# A nanobody against bacterial glutaredoxin

The target is a bacterial glutaredoxin: MDTTQQRIIDIVKNNNVVLFVKGTEQLPMCGFSSSAISILRACGVENIFTFNVEDENVRQGIREYSNFPTFPQLYVKGEFIGGSDIMVEMYENGELQKVLNA

The starting nanobody, numbered sequentially along its chain, is: QVQLQESGGGLVQTGGSLRLSCKASGRTSSIRYVAWSRQAPGKQREFVASINVKFDRTYYSGSVKGRFTVSRDNAKETVYLQMNDLKPEDSAVYYCAAYTLRRARVPGGNPWYWGRGTQVTVSS

Modelled complex:
Amino acid sequence: MDTTQQRIIDIVKNNNVVLFVKGTEQLPMCGFSSSAISILRACGVENIFTFNVEDENVRQGIREYSNFPTFPQLYVKGEFIGGSDIMVEMYENGELQKVLNA
Amino acid sequence: QVQLQESGGGLVQTGGSLRLSCKASGRTSSIRYVAWSRQAPGKQREFVASINVKFDRTYYSGSVKGRFTVSRDNAKETVYLQMNDLKPEDSAVYYCAAYTLRRARVPGGNPWYWGRGTQVTVSS
């Protein structure tokens, strides 16, 4: 297990709700990331650990860890949940709220 | 549950083309993404391409962008990988994987169901 994989594990295991986003510190709120954050807030999540992934090596590590090619990526209690379009669907059908409140 | 079966692999010359198929069965209405990954001997499995089955939105790794195309038929039970301009570096076992909304069937992490793989060999 390389250092990048260990960093990702530490982040997702040490934080209840983690959202990896693609962007810079100056522009962290792309349309997909804004939607994801808005959904989480609508679910009552106040403590979102948002990790802006600027380093391509770290981005590639996250894609390999989850086997998921795009950002944002949501993790809850260490479990990979999905990206923005999955979050929208899970919010609309109530499944996201169940995962967050479990 | 979801079961996946890849087909269409084989031997092809450099510059040639192959079309892989990934047939899904079981609880296919729960599938939201289908991805292609590949693994060459002695290397880690790497992402190749994926499709969001609701919106037909596609994503490609840099190494295959412009040469490979992922598509889905209207029935939503088969996903294809059209591989053009093949190179020896593309030789690998290709796997399809399905992401499902019903994560309770894959607790504790990655909600992907994997196929058994199909071999692609590109000769010079």

Every structure and binding outcome here comes from computation, not experiment.

## CDR1 and CDR3

Owing to Tyr33→His and Arg57→Val in the binder, the first candidate is predicted to form a weaker complex than the starting design. Tyr33, in CDR1, rests against the target's Phe68, Asp85 and Ile86 and hydrogen-bonds to Asp85, whereas Arg57, in CDR2, has no lasting contact. The candidate cannot be placed reliably, perhaps because histidine is too short to do both of tyrosine's jobs. The start remains the working design, which changes only when a candidate improves on it.

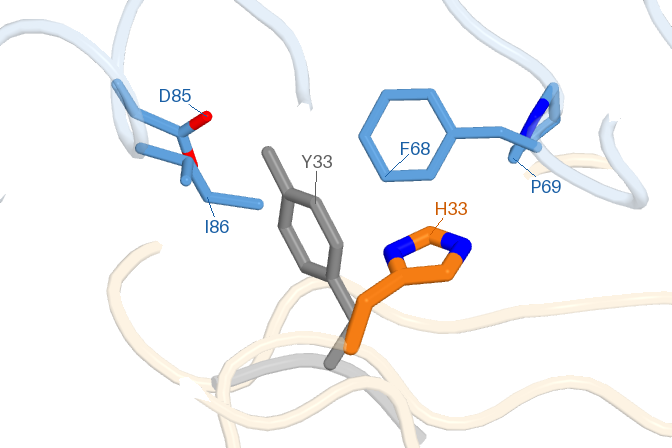
Tyr33→His beside target Phe68, Pro69, Asp85 and Ile86, with the old side chain gray, the new one orange and the target's residues blue. Each close-up shows one of several predicted models, with close polar atoms joined by dashes; the description keeps to bonds found in a majority of the models.

Following Ala104→Val and Pro107→Arg in CDR3, the target is expected to be bound better than by the working design. Neither original residue engages the target, nor does Val104, but Arg107 forms a salt bridge with target Glu79. The binder's Arg105 also gains contacts with target Glu95 and Val99, and its Asn110 hydrogen-bonds to the backbone of target Ile81. Positive charge plausibly suits this acidic edge, and losing proline may let the loop resettle. Both substitutions are carried forward.

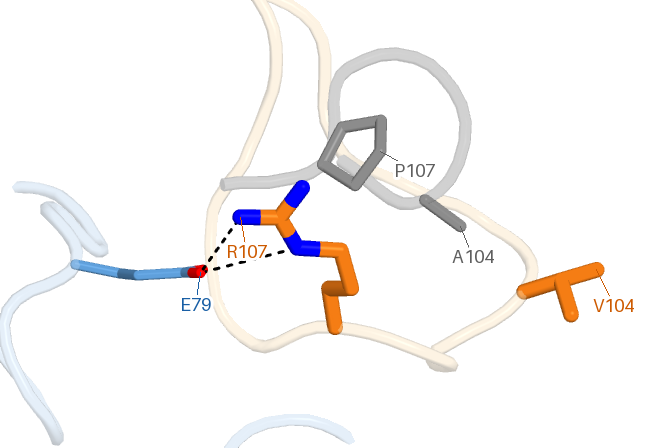
Ala104→Val and Pro107→Arg near target Glu79, with the old binder laid onto the new pose.

The candidate with Tyr33→Lys and Tyr99→Leu shows a large predicted loss of affinity. Tyr99, in CDR3, lies against target Phe80 and Ile86 and hydrogen-bonds to the backbone of Ile81. Leucine has no hydroxyl, lysine has no ring, and no dependable pose emerges. Either change could be responsible.

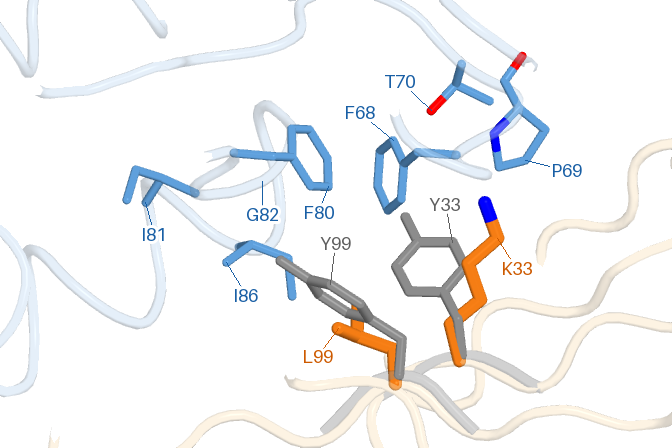
Tyr99→Leu and Tyr33→Lys laid onto the earlier pose, near target Phe68, Phe80, Ile81 and Ile86.

Gly108→Lys with Gly109→Phe yields a binder predicted to grip about as firmly as the working design. Both CDR3 glycines lose their backbone hydrogen bonds to target Glu79, while Phe109 settles against target Ile81 and Met90. The binder's Val104 takes over from Arg105 at target Glu95 and Val99, and Asn110 loses its hydrogen bond. New nonpolar contact seems to offset the lost polar bonds, and the pair is not kept.

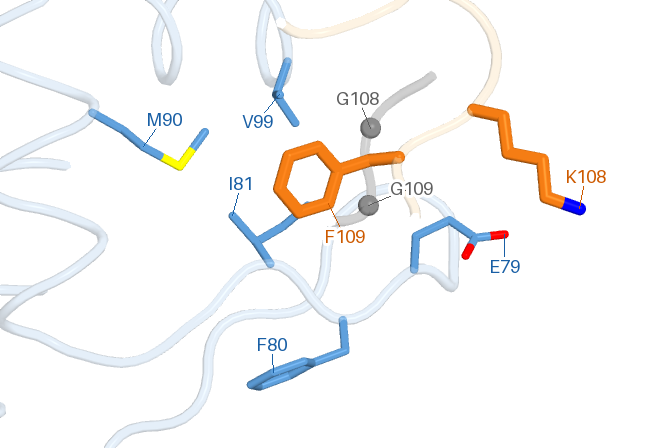
Gly109→Phe and Gly108→Lys near target Glu79, Ile81, Met90 and Val99.

## CDR2 and the target's loop around Pro69

Owing to Ser50→Arg and Trp112→Gln, the modelled complex weakens greatly. Ser50, in CDR2, only grazes target Pro69, and Trp112, in CDR3, leans on target Asn67. The candidate finds no convincing placement. Arginine may crowd the target's loop, or glutamine may offer it too little surface.

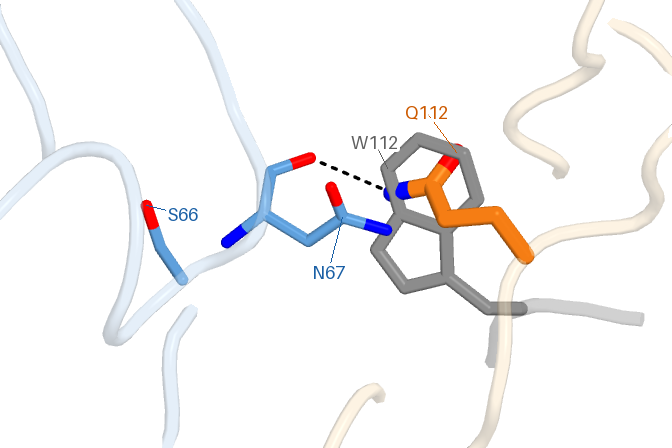
Trp112→Gln beside target Ser66 and Asn67.

Following Ser50→Asn and Arg57→Ser, the target is predicted to be held better than by the working design. Asn50 brushes target Pro69 just as serine does, and position 57 stays clear of the target with either residue. The contacts do not explain the gain. This candidate becomes the working design.

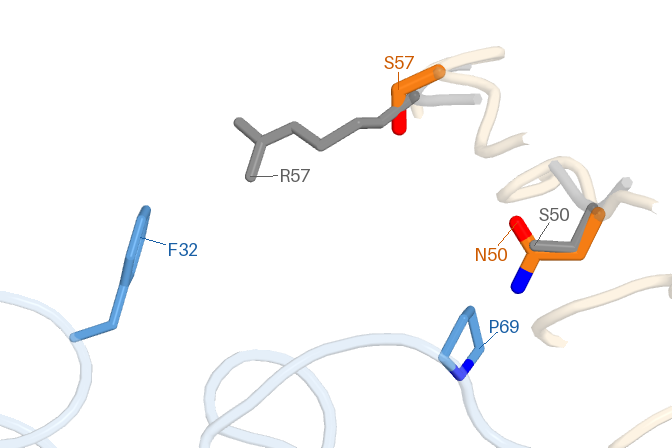
Ser50→Asn and Arg57→Ser with target Phe32 and Pro69.

The candidate with Lys54→Arg and Thr100→Ser comes out roughly level in predicted affinity. In CDR2, Arg54 forms a salt bridge with target Glu89 that lysine does not make here. Position 100, in CDR3, stays out of contact, while neighbouring Leu101 trades target Met90 for Ile86. An added salt bridge need not bring a net gain, and the working design stands.

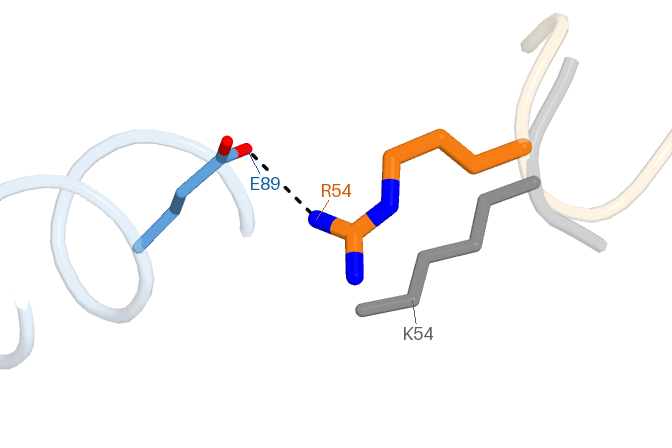
Lys54→Arg beside target Glu89.

Combining Tyr33→Gly, Tyr59→Ser and Leu101→Ala yields a binder expected to grip far less firmly. Besides removing the Tyr33 ring, this shrinks Tyr59 of CDR2, which covers target Pro69 and Thr70, and Leu101, which meets target Glu89 and Met90. No reliable pose remains, probably because so much contact surface disappears at once.

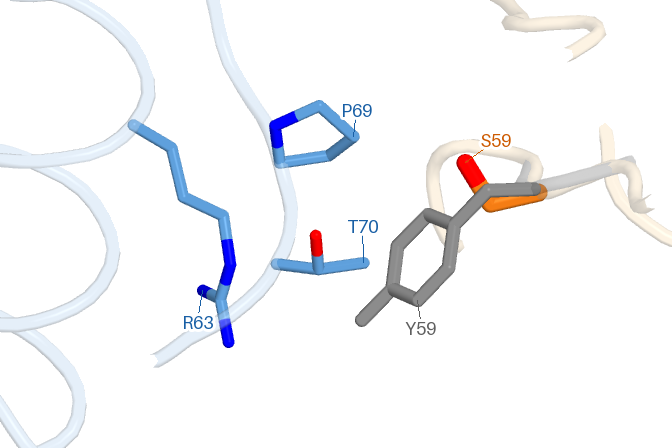
Tyr59→Ser laid onto the earlier pose, near target Arg63, Pro69 and Thr70.

## CDR3 along the target's strand

Owing to Val106→Ile, Asn110→Arg and Trp112→Phe, the complex is predicted to weaken sharply. Val106 has no stable contact, but Asn110 and Trp112 hydrogen-bond to the target's backbone at Ile81 and Ser66, respectively. Arginine is much longer than asparagine, and phenylalanine lacks tryptophan's ring NH. Either could explain why the candidate cannot be placed with confidence.

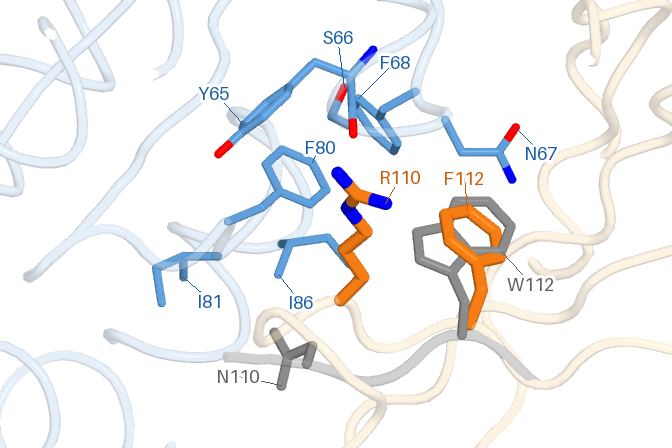
Asn110→Arg and Trp112→Phe laid onto the earlier pose, near target Ser66, Asn67, Phe80 and Ile81.

Following Val106→Ile and Asn110→Gly, the target is expected to be bound more tightly than by the working design. Both new residues skim target Glu79. The Asn110 hydrogen bond goes, as do the contacts of Arg105 with target Glu95 and Val99. In exchange, the binder's Tyr99, Leu101 and Pro111 gain contact with target Ile81, Ile86 and Phe80, respectively. Glycine may let the loop sit closer to this nonpolar patch, and Ile106 is evidently tolerated. Both are carried forward.

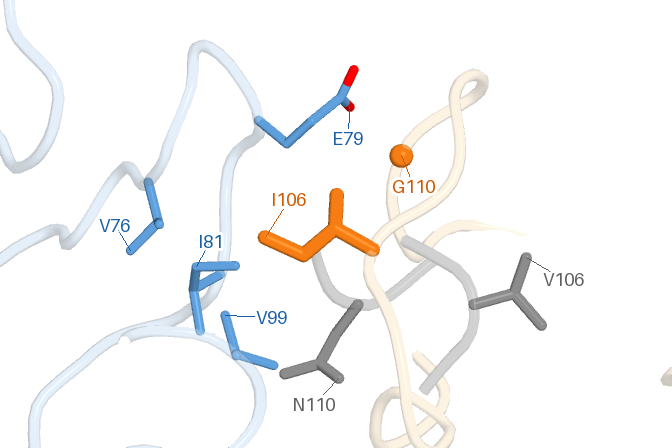
Asn110→Gly and Val106→Ile near target Glu79 and Ile81, with the old binder laid onto the new pose.

## Tyr59 and the Pro69–Thr70 patch

The candidate with Lys54→Asn and Tyr59→Glu shows a steep drop in predicted affinity. In the current working design, Lys54 does form a salt bridge with target Glu89. Neutral asparagine cannot replace it, and glutamate puts a charge where a ring covers target Pro69. Both may contribute to the lack of a trustworthy pose.

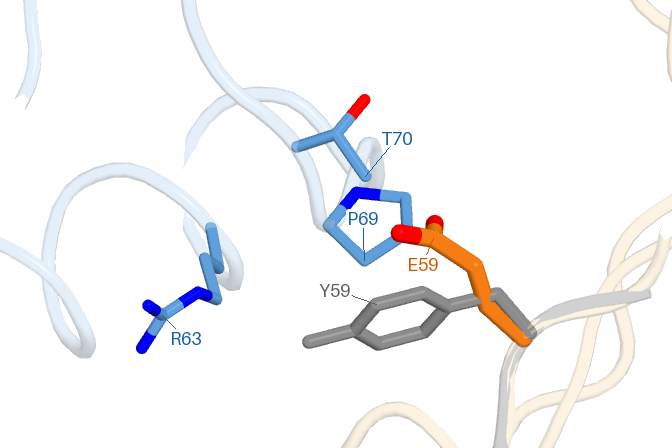
Tyr59→Glu laid onto the earlier pose, near target Arg63, Pro69 and Thr70.

Tyr33→Arg with Tyr59→Phe yields a binder predicted to hold on far less firmly, with no settled pose. Arginine could in principle pair with target Asp85, but may fit poorly against Phe68 and Ile86. Phenylalanine keeps the ring at 59, so suspicion leans toward position 33, though the lost Tyr59 hydroxyl could matter too.

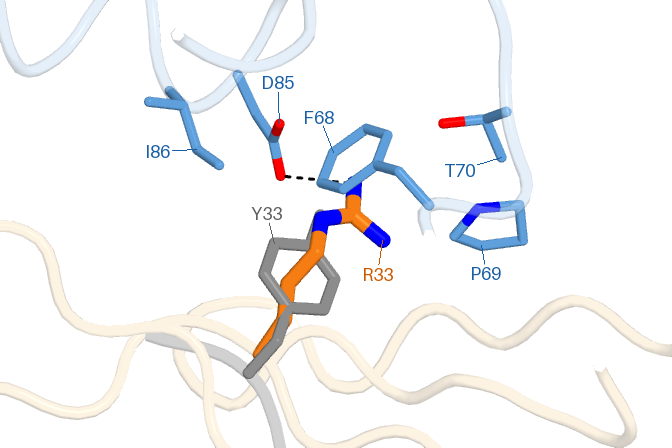
Tyr33→Arg among target Phe68, Pro69, Thr70, Asp85 and Ile86.

Owing to Asn50→Ala and Tyr59→Gln, the computed complex becomes much weaker. Both original residues now rest against target Pro69, and the candidate has no clear placement. Proline rings often stack well on aromatic faces, which neither replacement offers.

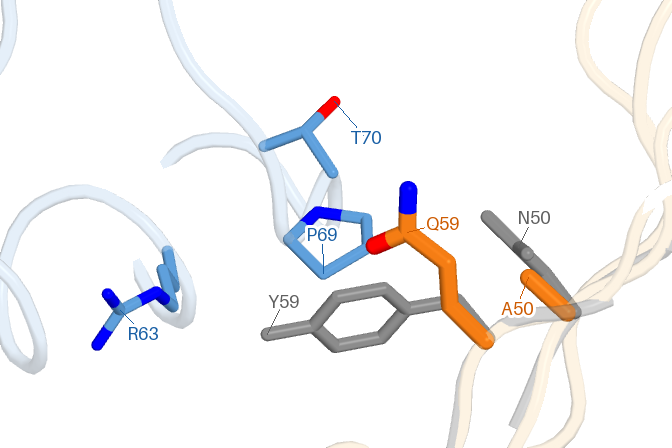
Tyr59→Gln and Asn50→Ala laid onto the earlier pose, near target Arg63, Pro69 and Thr70.

## CDR3 together with the other loops

Following Ile106→Arg and Pro111→Gly, the target is predicted to be bound far worse than by the working design. Ile106 only skims target Glu79, while Pro111 sits against target Phe80. Despite adding a positive charge at this acidic edge, the candidate has no reliable pose. Replacing rigid proline with glycine may both remove contact and loosen the loop.

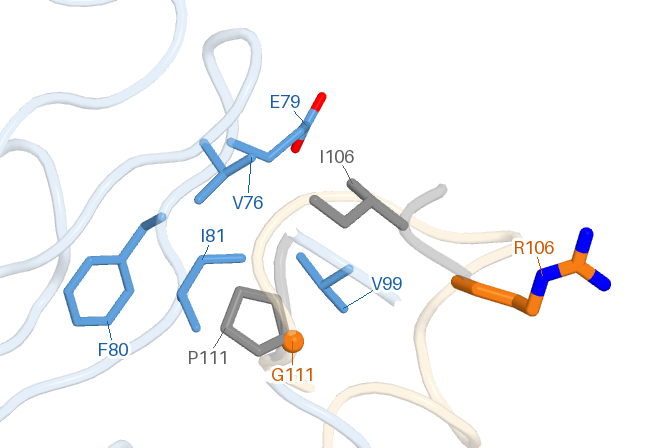
Ile106→Arg and Pro111→Gly laid onto the earlier pose, near target Glu79, Phe80 and Ile81.

The candidate with Tyr33→Thr, Tyr59→Ser and Ile106→Trp shows a large loss in modelled affinity and cannot be positioned dependably. Small hydroxyl-bearing side chains probably cannot span the surfaces these tyrosines cover, from target Phe68 to Thr70 and at Asp85 and Ile86. Whether tryptophan suits position 106 is left open.

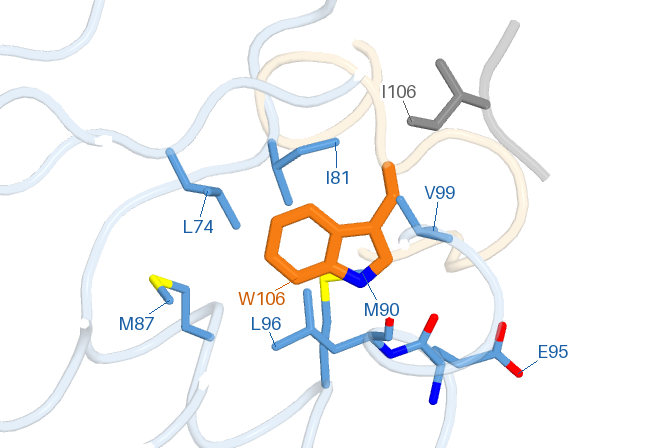
Ile106→Trp laid onto the earlier pose, near target Ile81, Met90, Glu95 and Val99.

Tyr59→Leu with Gly110→Thr yields a binder expected to grip much more loosely, and no convincing pose is found. Leucine is nonpolar but offers no flat face to target Pro69 and Thr70. Branched threonine might also disturb the loop beside target Glu79.

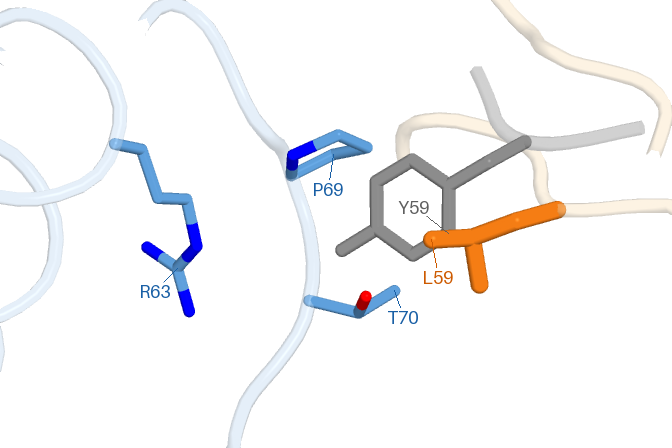
Tyr59→Leu beside target Arg63, Pro69 and Thr70.

Owing to Asn52→Val and Trp112→Gln, the complex is predicted to weaken severely. Asn52, in CDR2, hydrogen-bonds to target Asp85, which valine's side chain cannot do. Glutamine could donate a hydrogen bond to the backbone of target Ser66, but lacks tryptophan's broad face against Asn67. The pose becomes uncertain, possibly through either loss.

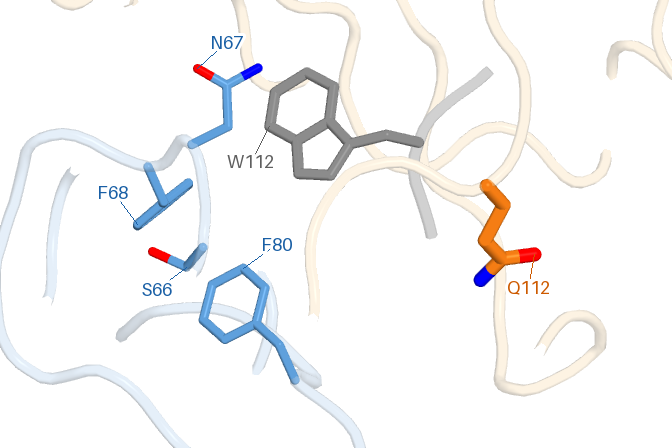
Trp112→Gln near target Ser66, Asn67, Phe68 and Phe80.

Following Tyr59→Arg, Arg102→Gln and Val104→Ile, predicted binding falls far below that of the working design. The CDR3 contacts at stake are light: Arg102 grazes target Phe80, Met90 and Glu95, and Val104 grazes Glu95. Losing the Tyr59 ring over target Pro69 is therefore the likelier reason that no firm pose appears.

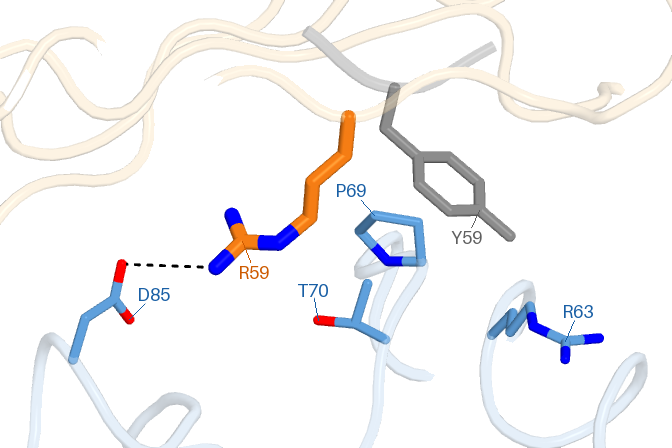
Tyr59→Arg near target Arg63, Pro69, Thr70 and Asp85.

The candidate with Asn50→Ser, Lys54→Arg and Thr100→Ser shows a gain in predicted affinity. Ser50 touches target Pro69 more lightly than asparagine, Arg54 keeps the salt bridge to target Glu89, and Ser100 stays out of contact. The binder's Val104 gains target Ile81 and Met90, and Arg105 returns to target Glu95, while Tyr99 leaves target Phe80. Lys54→Arg and Thr100→Ser made little difference earlier, so the benefit may depend on Ser50 or the altered CDR3. All three are kept.

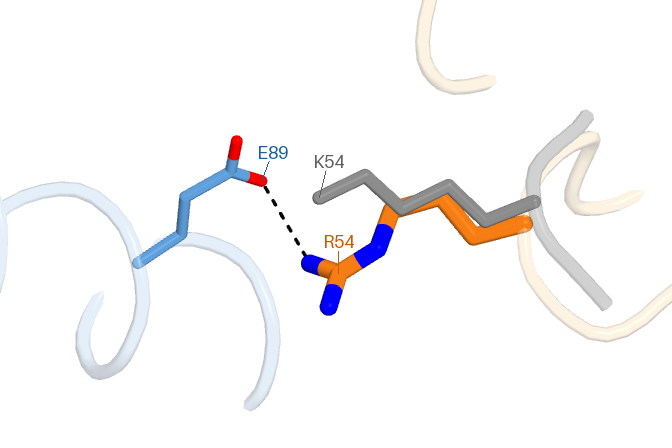
Lys54→Arg next to target Glu89.

## The complete interface

This last candidate is the best overall, with a confidently modelled interface and far better predicted binding than the start. It carries Lys54→Arg, Arg57→Ser, Thr100→Ser, Ala104→Val, Val106→Ile, Pro107→Arg and Asn110→Gly, with position 50 back at serine.

Its sequence is: QVQLQESGGGLVQTGGSLRLSCKASGRTSSIRYVAWSRQAPGKQREFVASINVRFDSTYYSGSVKGRFTVSRDNAKETVYLQMNDLKPEDSAVYYCAAYSLRRVRIRGGGPWYWGRGTQVTVSS

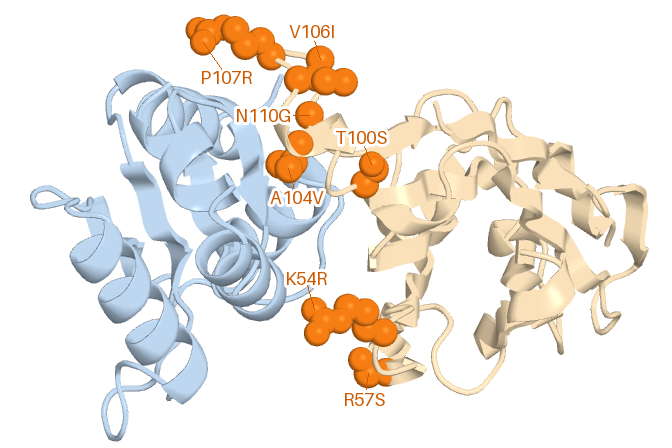
The whole final complex, with the target pale blue, the binder pale orange and side chains that differ from the start as orange spheres.

The predictions favor an aromatic core: binder Tyr33 against target Phe68, Asp85 and Ile86, Tyr59 over Pro69 and Thr70, Tyr99 on Ile81 and Ile86, and Trp112 at Ser66 and Asn67. Every candidate replacing one of these is predicted to bind worse, although none changes it alone. The binder's Asn52 adds a hydrogen bond to target Asp85, and its framework residues Ser37, Phe47 and Trp114 support the stretch from target Glu64 to Pro69.

Around this core, the predictions favor nonpolar binder residues at 101, 104 and 111 for the target's Phe80, Ile81, Ile86 and Met90. Positive side chains suit the acidic rim, with binder Arg32 and Arg54 at target Glu89 and Arg105 at Glu95. The binder's Gly108 offers its backbone to target Glu79, whereas the Arg107 salt bridge there does not persist. Small residues appear to suit binder positions 50 and 110. The models argue against placing arginine at those two sites, loosening the loop at Pro111, or giving up a core ring for a small or charged side chain.